The target is a bacterial nucleotidyltransferase.

Target sequence: MITQQQIDIIKNFLIKNLDVDVIYLFGSSVKNTMREDSDIDIAFLSEKSVDPFDLFLLSQKLADLVGREVDLIDIKKATTVFQTQIISTGIVIYSRDEKKRAIFEMITYKSYARLNEEREEILDKIKESGSIYAK

Starting minibinder: QFEIIFQRMLNILKRLFRDNSDGLAELLEFLDEDEIEIFKDLLQREMDDDDDDDDDDDELYEALESYYQKLKSPPASQ

Predicted structure:
Amino acid sequence: MITQQQIDIIKNFLIKNLDVDVIYLFGSSVKNTMREDSDIDIAFLSEKSVDPFDLFLLSQKLADLVGREVDLIDIKKATTVFQTQIISTGIVIYSRDEKKRAIFEMITYKSYARLNEEREEILDKIKESGSIYAK
Amino acid sequence: QFEIIFQRMLNILKRLFRDNSDGLAELLEFLDEDEIEIFKDLLQREMDDDDDDDDDDDELYEALESYYQKLKSPPASQ
Repeated sequence: MITQQQIDIIKNFLIKNLDVDVIYLFGSSVKNTMREDSDIDIAFLSEKSVDPFDLFLLSQKLADLVGREVDLIDIKKATTVFQTQIISTGIVIYSRDEKKRAIFEMITYKSYARLNEEREEILDKIKESGSIYAK
Repeated sequence: QFEIIFQRMLNILKRLFRDNSDGLAELLEFLDEDEIEIFKDLLQREMDDDDDDDDDDDELYEALESYYQKLKSPPASQ
């Protein structure tokens, strides 16, 4: 299980080095199946553009600080499906601006819904019944 | 599952409404008429449930309705 001390280290490191707006923990870090040797999966939202090699180096430095392997994900560069998985199943450990987080998450969910054409199905049900009531 | 996704989106709207109505207005600009209609319907379901006494739902519904009417009423031509 990830400790509050490790969370604090992650927050301070990412704020300093990546000027992050939001930090998510996801994957095994937030699941019941987490083991002591499990990697820590971290996603971040930042306006700062970071080269993948520099991000890899940062992840190695952070791994040394927390004592576990770390995977750092720039969430803006992830696919819509992966972004949706992160925001829907992850834990927010830091948010600088809840408005920025809300907008990012809303756009992500809109994109995901559009990708799966689920919006059209809802609209068709509304037109047929005037409501999507489950009765 | 699209109902789950739209419910998650509605939860974002609720959180922003509770915490910062200024942010809600900005977020609504990203939504179209069809999406707002879906949110109004989902929220109406919650308000019709006898176990749901959240007063913020009524206020959020009114905000969504007000914005919905603005989208259907084009700006004055003067």

All structures and outcomes described here are model predictions, and none has been measured in an experiment.

We begin with Q1K+F2K+E26D. The binder's Q1 grazes target E118, F2 lies against E118 and I122, and E26 touches target I103 and forms a salt bridge with K99. This binder is predicted to match the starting design, which we keep. K1 has no steady partner, K2 pairs with target E117, and the shorter D26 holds K99 but loses I103. The new charge pair may offset the lost packing.

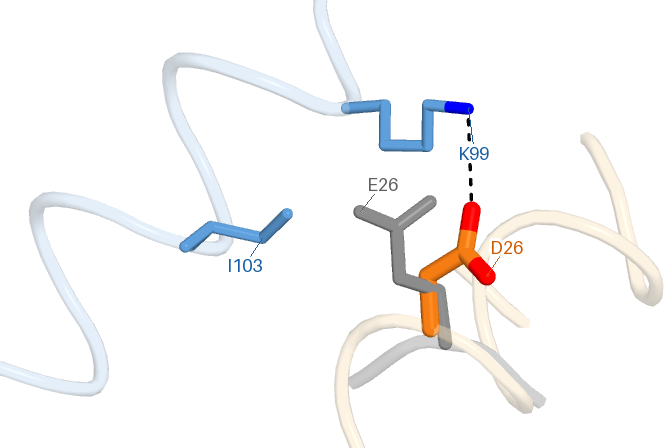
E26D beside target K99 and I103, with the old side chain gray, the new one orange and target residues blue. In every panel, a dashed line is a polar contact in that particular model; the text follows the consensus of the predictions, so the two can differ.

Next is F2L+L28M+F30Y, again on the starting design. F2 sits near the binder's N-terminus against target E118 and I122, while in helix 2, L28 is off the interface and F30 covers target I103 and I107. The predicted verdict is beneficial, and this becomes the best design so far. Y30 preserves the old contacts, including a backbone hydrogen bond to target K110, and M28 stays uninvolved. L2 additionally reaches target A113 and R119, so a better fit of the flexible leucine is plausible, though untested on its own.

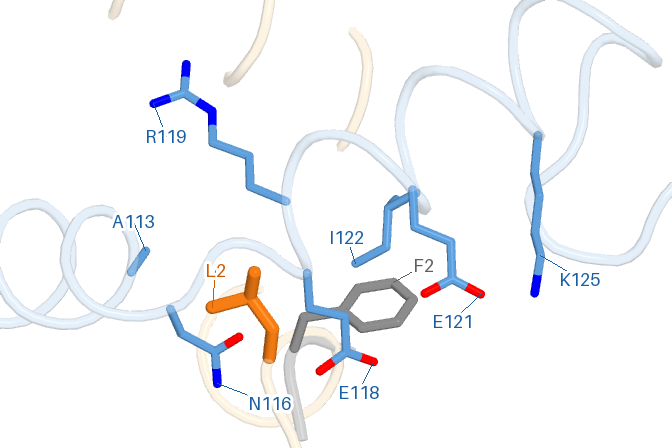
F2L among target A113, E118, R119 and I122.

In Q1L+E3G+L27F, Q1 skims target E118, E3 touches target I132 and hydrogen bonds to Y133, and L27 nestles among target A102, I103 and M106. Predicted affinity falls sharply. L1 still only skims E118, G3 swaps its contacts for a backbone hydrogen bond to E118, and F27 retains only M106. The ring may be too bulky for the leucine's niche, and glycine may loosen the N-terminus.

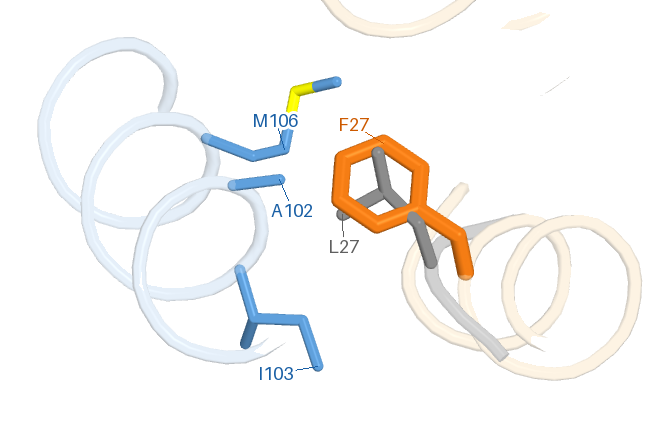
L27F against target A102, I103 and M106.

L2V+E3Y+R8F alters L2, spread between target A113 and I122; E3, beside target I132 and Y133; and R8, which lies along target Y109 and hydrogen bonds to the S88 backbone. The variant is expected to bind about as well as the best design so far, which stays. V2 largely withdraws, but Y3 rests on target I122 and I132 and hydrogen bonds to K125, perhaps compensating. F8 keeps the packing without the hydrogen bond.

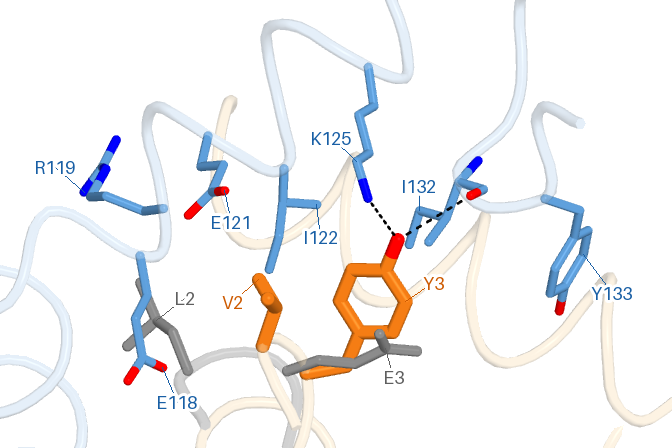
E3Y and L2V near target E118, I122, K125 and I132.

With F6Q+R15H+I38M we change F6, against target A113 and R119; R15, paired with target E105 but near the like-charged R101; and I38, on target I122 and L123. The predicted effect is inconsequential, so nothing carries forward. Q6 and M38 lose steady contact, H15 hydrogen bonds to target E98, and the binder's F39 finds target M106. Those gains, with less repulsion from R101, may balance the losses.

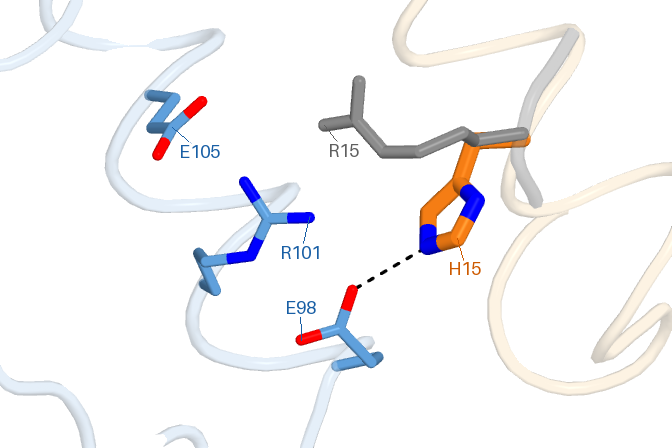
R15H beside target E98, R101 and E105.

Now take I5T+I12V+D41M. In helix 1, I5 touches target Y109 and Y112, and I12 touches A102, E105, M106 and Y109. In helix 3, D41 meets target I126 and S131 and hydrogen bonds to the I132 backbone. Predicted affinity rises, and we carry all three mutations forward. T5 keeps the tyrosines, adds A113 and hydrogen bonds to target E118. V12 gives up E105, and M41 keeps only I126. Threonine's methyl and hydroxyl seem suited to a spot between aromatic rings and a carboxylate, but the credit cannot be divided.

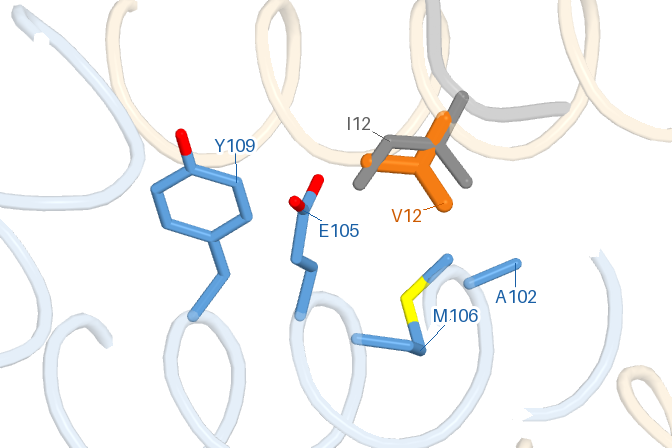
I12V facing target A102, E105, M106 and Y109.

D19T+E26F+R45L replaces D19, close to the similarly charged target E98; E26, which bridges to target K99 and touches I103; and R45, which now has no steady partner. This binder is predicted to fall far short of the best design so far. T19 and L45 make no lasting contact, and F26 merely leans on K99. Losing the salt bridge is a likely cost, since D26 kept it and was tolerated.

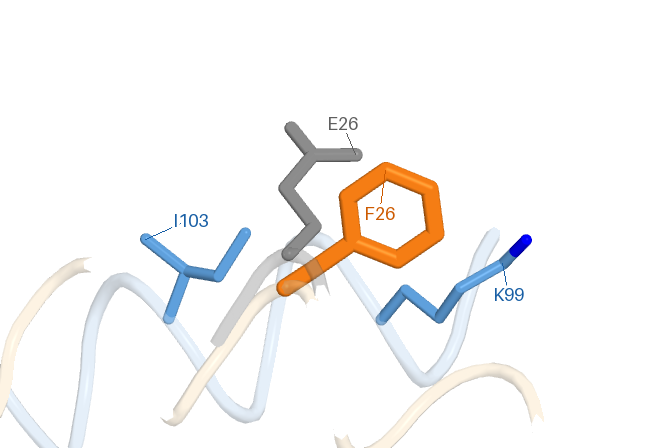
E26F beside target K99 and I103.

In R8Y+R15Q+M41E, the old residues are R8, on target S88 and Y109; R15, now bridging target E98 and E105; and M41, on target I126. The computed verdict is detrimental. Y8 keeps the same neighbors and E41 adds a hydrogen bond to target S131, but Q15 trades its salt bridges for a hydrogen bond to target R101. That trade may hurt, although the earlier histidine suggests a full positive charge is not essential.

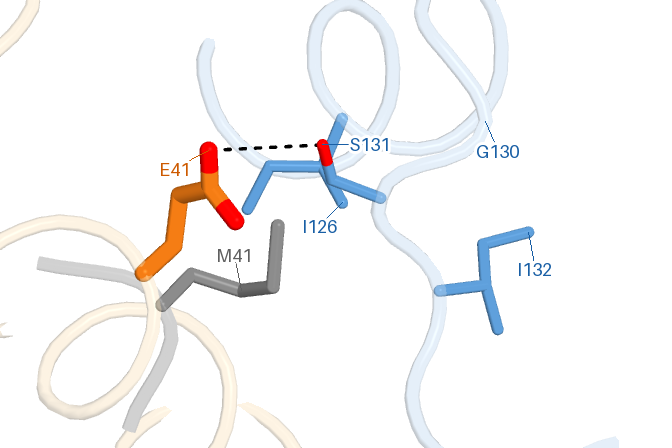
M41E near target I126 and S131.

T5K+R8D+L31M changes T5, with its tyrosine contacts and hydrogen bond to target E118; R8, over target S88 and Y109; and L31, a loop residue on target M106. Modelled affinity drops steeply. M31 keeps M106, but K5 disengages and D8 holds only Y109. A long lysine and a short carboxylate are probably both poor covers for this aromatic patch.

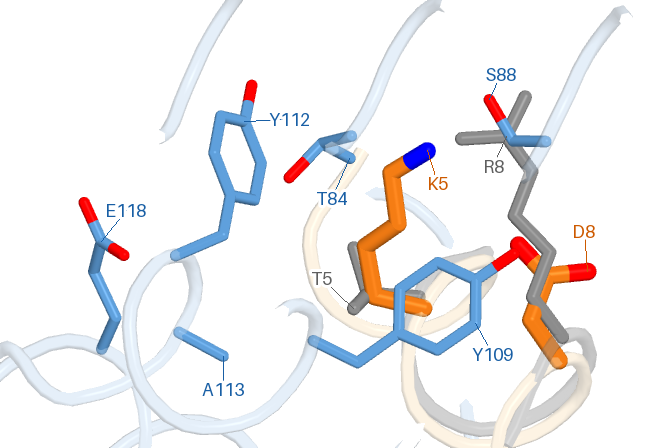
T5K and R8D around target S88, Y109, Y112 and E118.

For E3I+L16I+G23A, E3 starts against target I122, L16 against target K99 and A102, and G23 just within reach of K99. The variant is predicted to bind far less well than the best design so far. I3 loses contact, I16 exchanges K99 for E98, and A23 presses on K99. The binder also moves, breaking T5's hydrogen bond to target E118. The added methyl at 23 or the beta branch at 16 may leave too little room for the old fit.

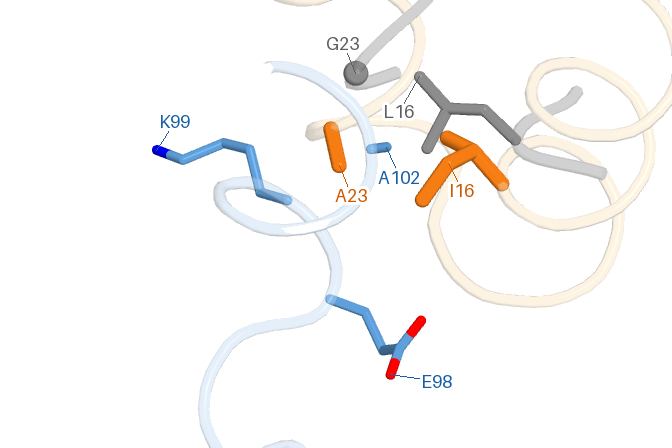
L16I and G23A near target E98, K99 and A102.

L13Q+L16N+E35N replaces the helix 1 leucines on target M106 (L13) and on K99 and A102 (L16), along with E35, which pairs with target K110 and R119. The predicted verdict is strongly detrimental. No reliable bound arrangement emerges, so new contacts cannot be read. Presumably the amides spoil the hydrophobic face while charge pairing is also lost.

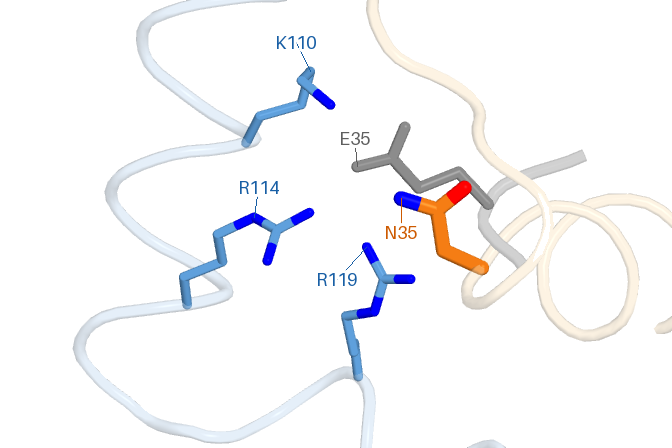
E35N overlaid on the earlier design's pose, with target K110, R114 and R119.

Then comes V12S+N20A+Y30K. V12 sits among target A102, M106 and Y109, N20 brushes target K99, and Y30 covers target I103 and I107. Expected affinity falls a long way. Again the binder cannot be placed with confidence. Serine likely underfills a nonpolar site, and lysine would bring charge to the isoleucines and close to target K110.

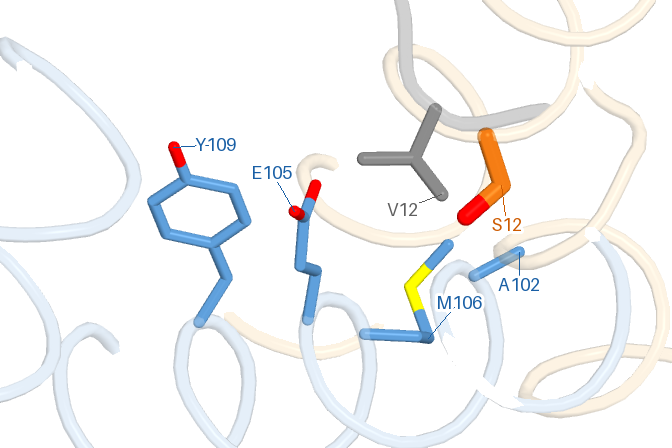
V12S overlaid on the earlier design's pose, with target A102, E105, M106 and Y109.

T5V+E35W+R45F mutates T5, hydrogen bonded to target E118; E35, bridging target K110 and R119; and the unengaged R45. This binder is predicted to trail the best design so far by a wide margin. V5 keeps the target's tyrosines but loses A113 and E118, W35 lies on target K110 and A113, and F45 finds no partner. Valine is about threonine's size, which points to the missing hydroxyl, but the lost salt bridges could matter as much.

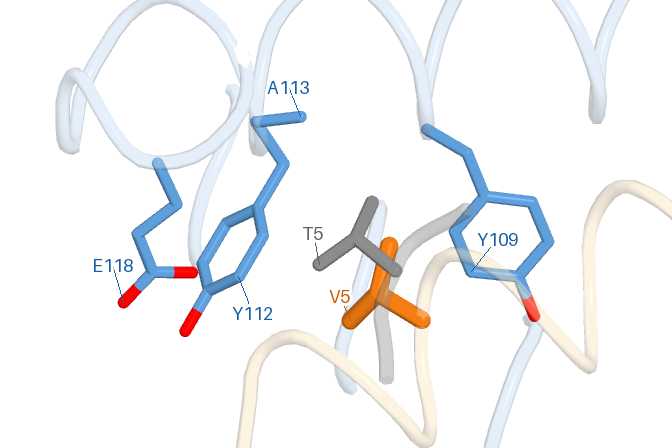
T5V among target Y109, Y112, A113 and E118.

In F6Y+Y30R+R45F, F6 begins against target A113, R119 and I122, Y30 on target I103 and I107, and R45 free. The change is computed to be detrimental. Y6 keeps its neighbors and F45 reaches target Y133, but R30 lets go of I107. Its backbone hydrogen bond to target K110 survives, so poorer hydrophobic cover is a reasonable suspect.

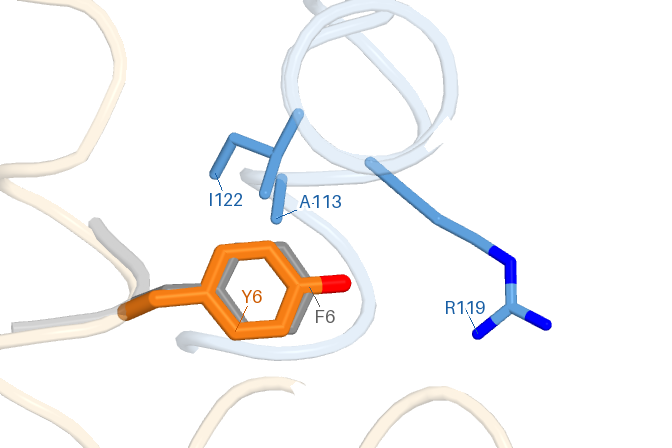
F6Y against target A113, R119 and I122.

V12I+Y30L+R45I revisits V12, on target A102, M106 and Y109, together with Y30, over the target's isoleucines, and the idle R45. Predicted affinity declines. I12 regains target E105 and I45 touches Y133, yet L30 reaches neither I103 nor I107. Hydrophobicity alone seems insufficient at 30, where only the aromatic residues span both.

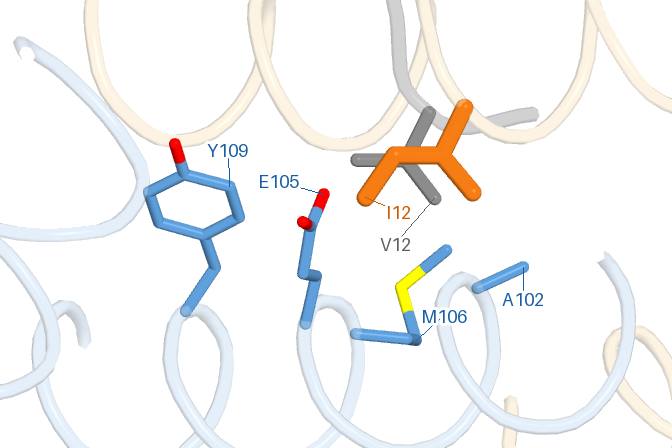
V12I facing target A102, E105, M106 and Y109.

R15Q+D32Y+I38V changes R15, paired with target E98 and E105; D32, paired with target R114 and R119; and I38, against target R119, I122 and L123. The variant is predicted to be much weaker than the best design so far. Q15 and Y32 make only glancing contacts, V38 disengages, and the binder resettles without T5's hydrogen bond to target E118. Removing salt bridges on both sides of the interface probably loosens its register.

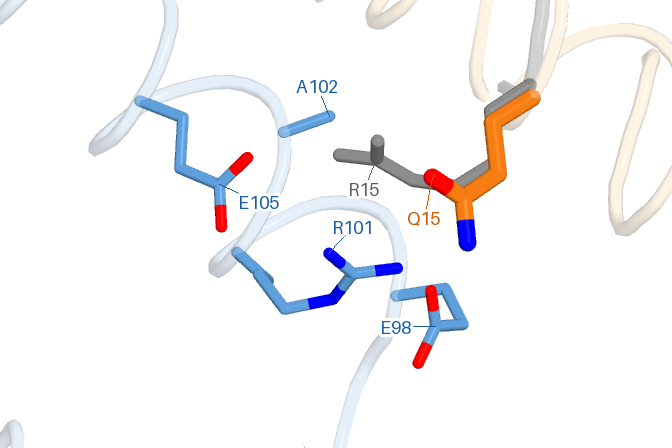
R15Q near target E98, R101, A102 and E105.

The best design overall combines F2L+L28M+F30Y with I5T+I12V+D41M. It has a confidently modelled interface and is predicted to bind far better than the start.

Final sequence: QLEITFQRMLNVLKRLFRDNSDGLAELMEYLDEDEIEIFKMLLQREMDDDDDDDDDDDELYEALESYYQKLKSPPASQ

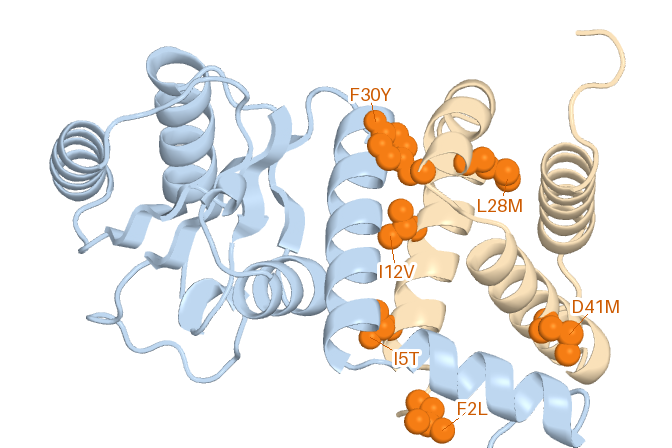
The final complex, with the target pale blue, the binder pale orange and side chains that differ from the start as orange spheres.

Because the mutations came in groups, what this target wants is an inference. The predictions favor a nonpolar center, with binder M9, V12, L13, L16, L27 and L31 covering the surface around target A102, I103, M106 and Y109. They favor an aromatic ring at binder position 30 to span target I103 and I107, and threonine at 5 to meet the tyrosines while bonding to E118. Binder F6, I38 and M41 extend the packing toward target I122 and I126, though replacing 6 and 38 was tolerated in one combination.

Around that center, the predictions favor complementary charge: an acid at binder 26 for target K99, acids at 32, 34 and 35 for target K110, R114 and R119, and arginine or perhaps histidine at 15 near target E98. They disfavor polar residues in the center, extra bulk at 27, and trading the rim's acids for aromatic rings. No variant with a hydrophobic residue at 45 improves predicted binding.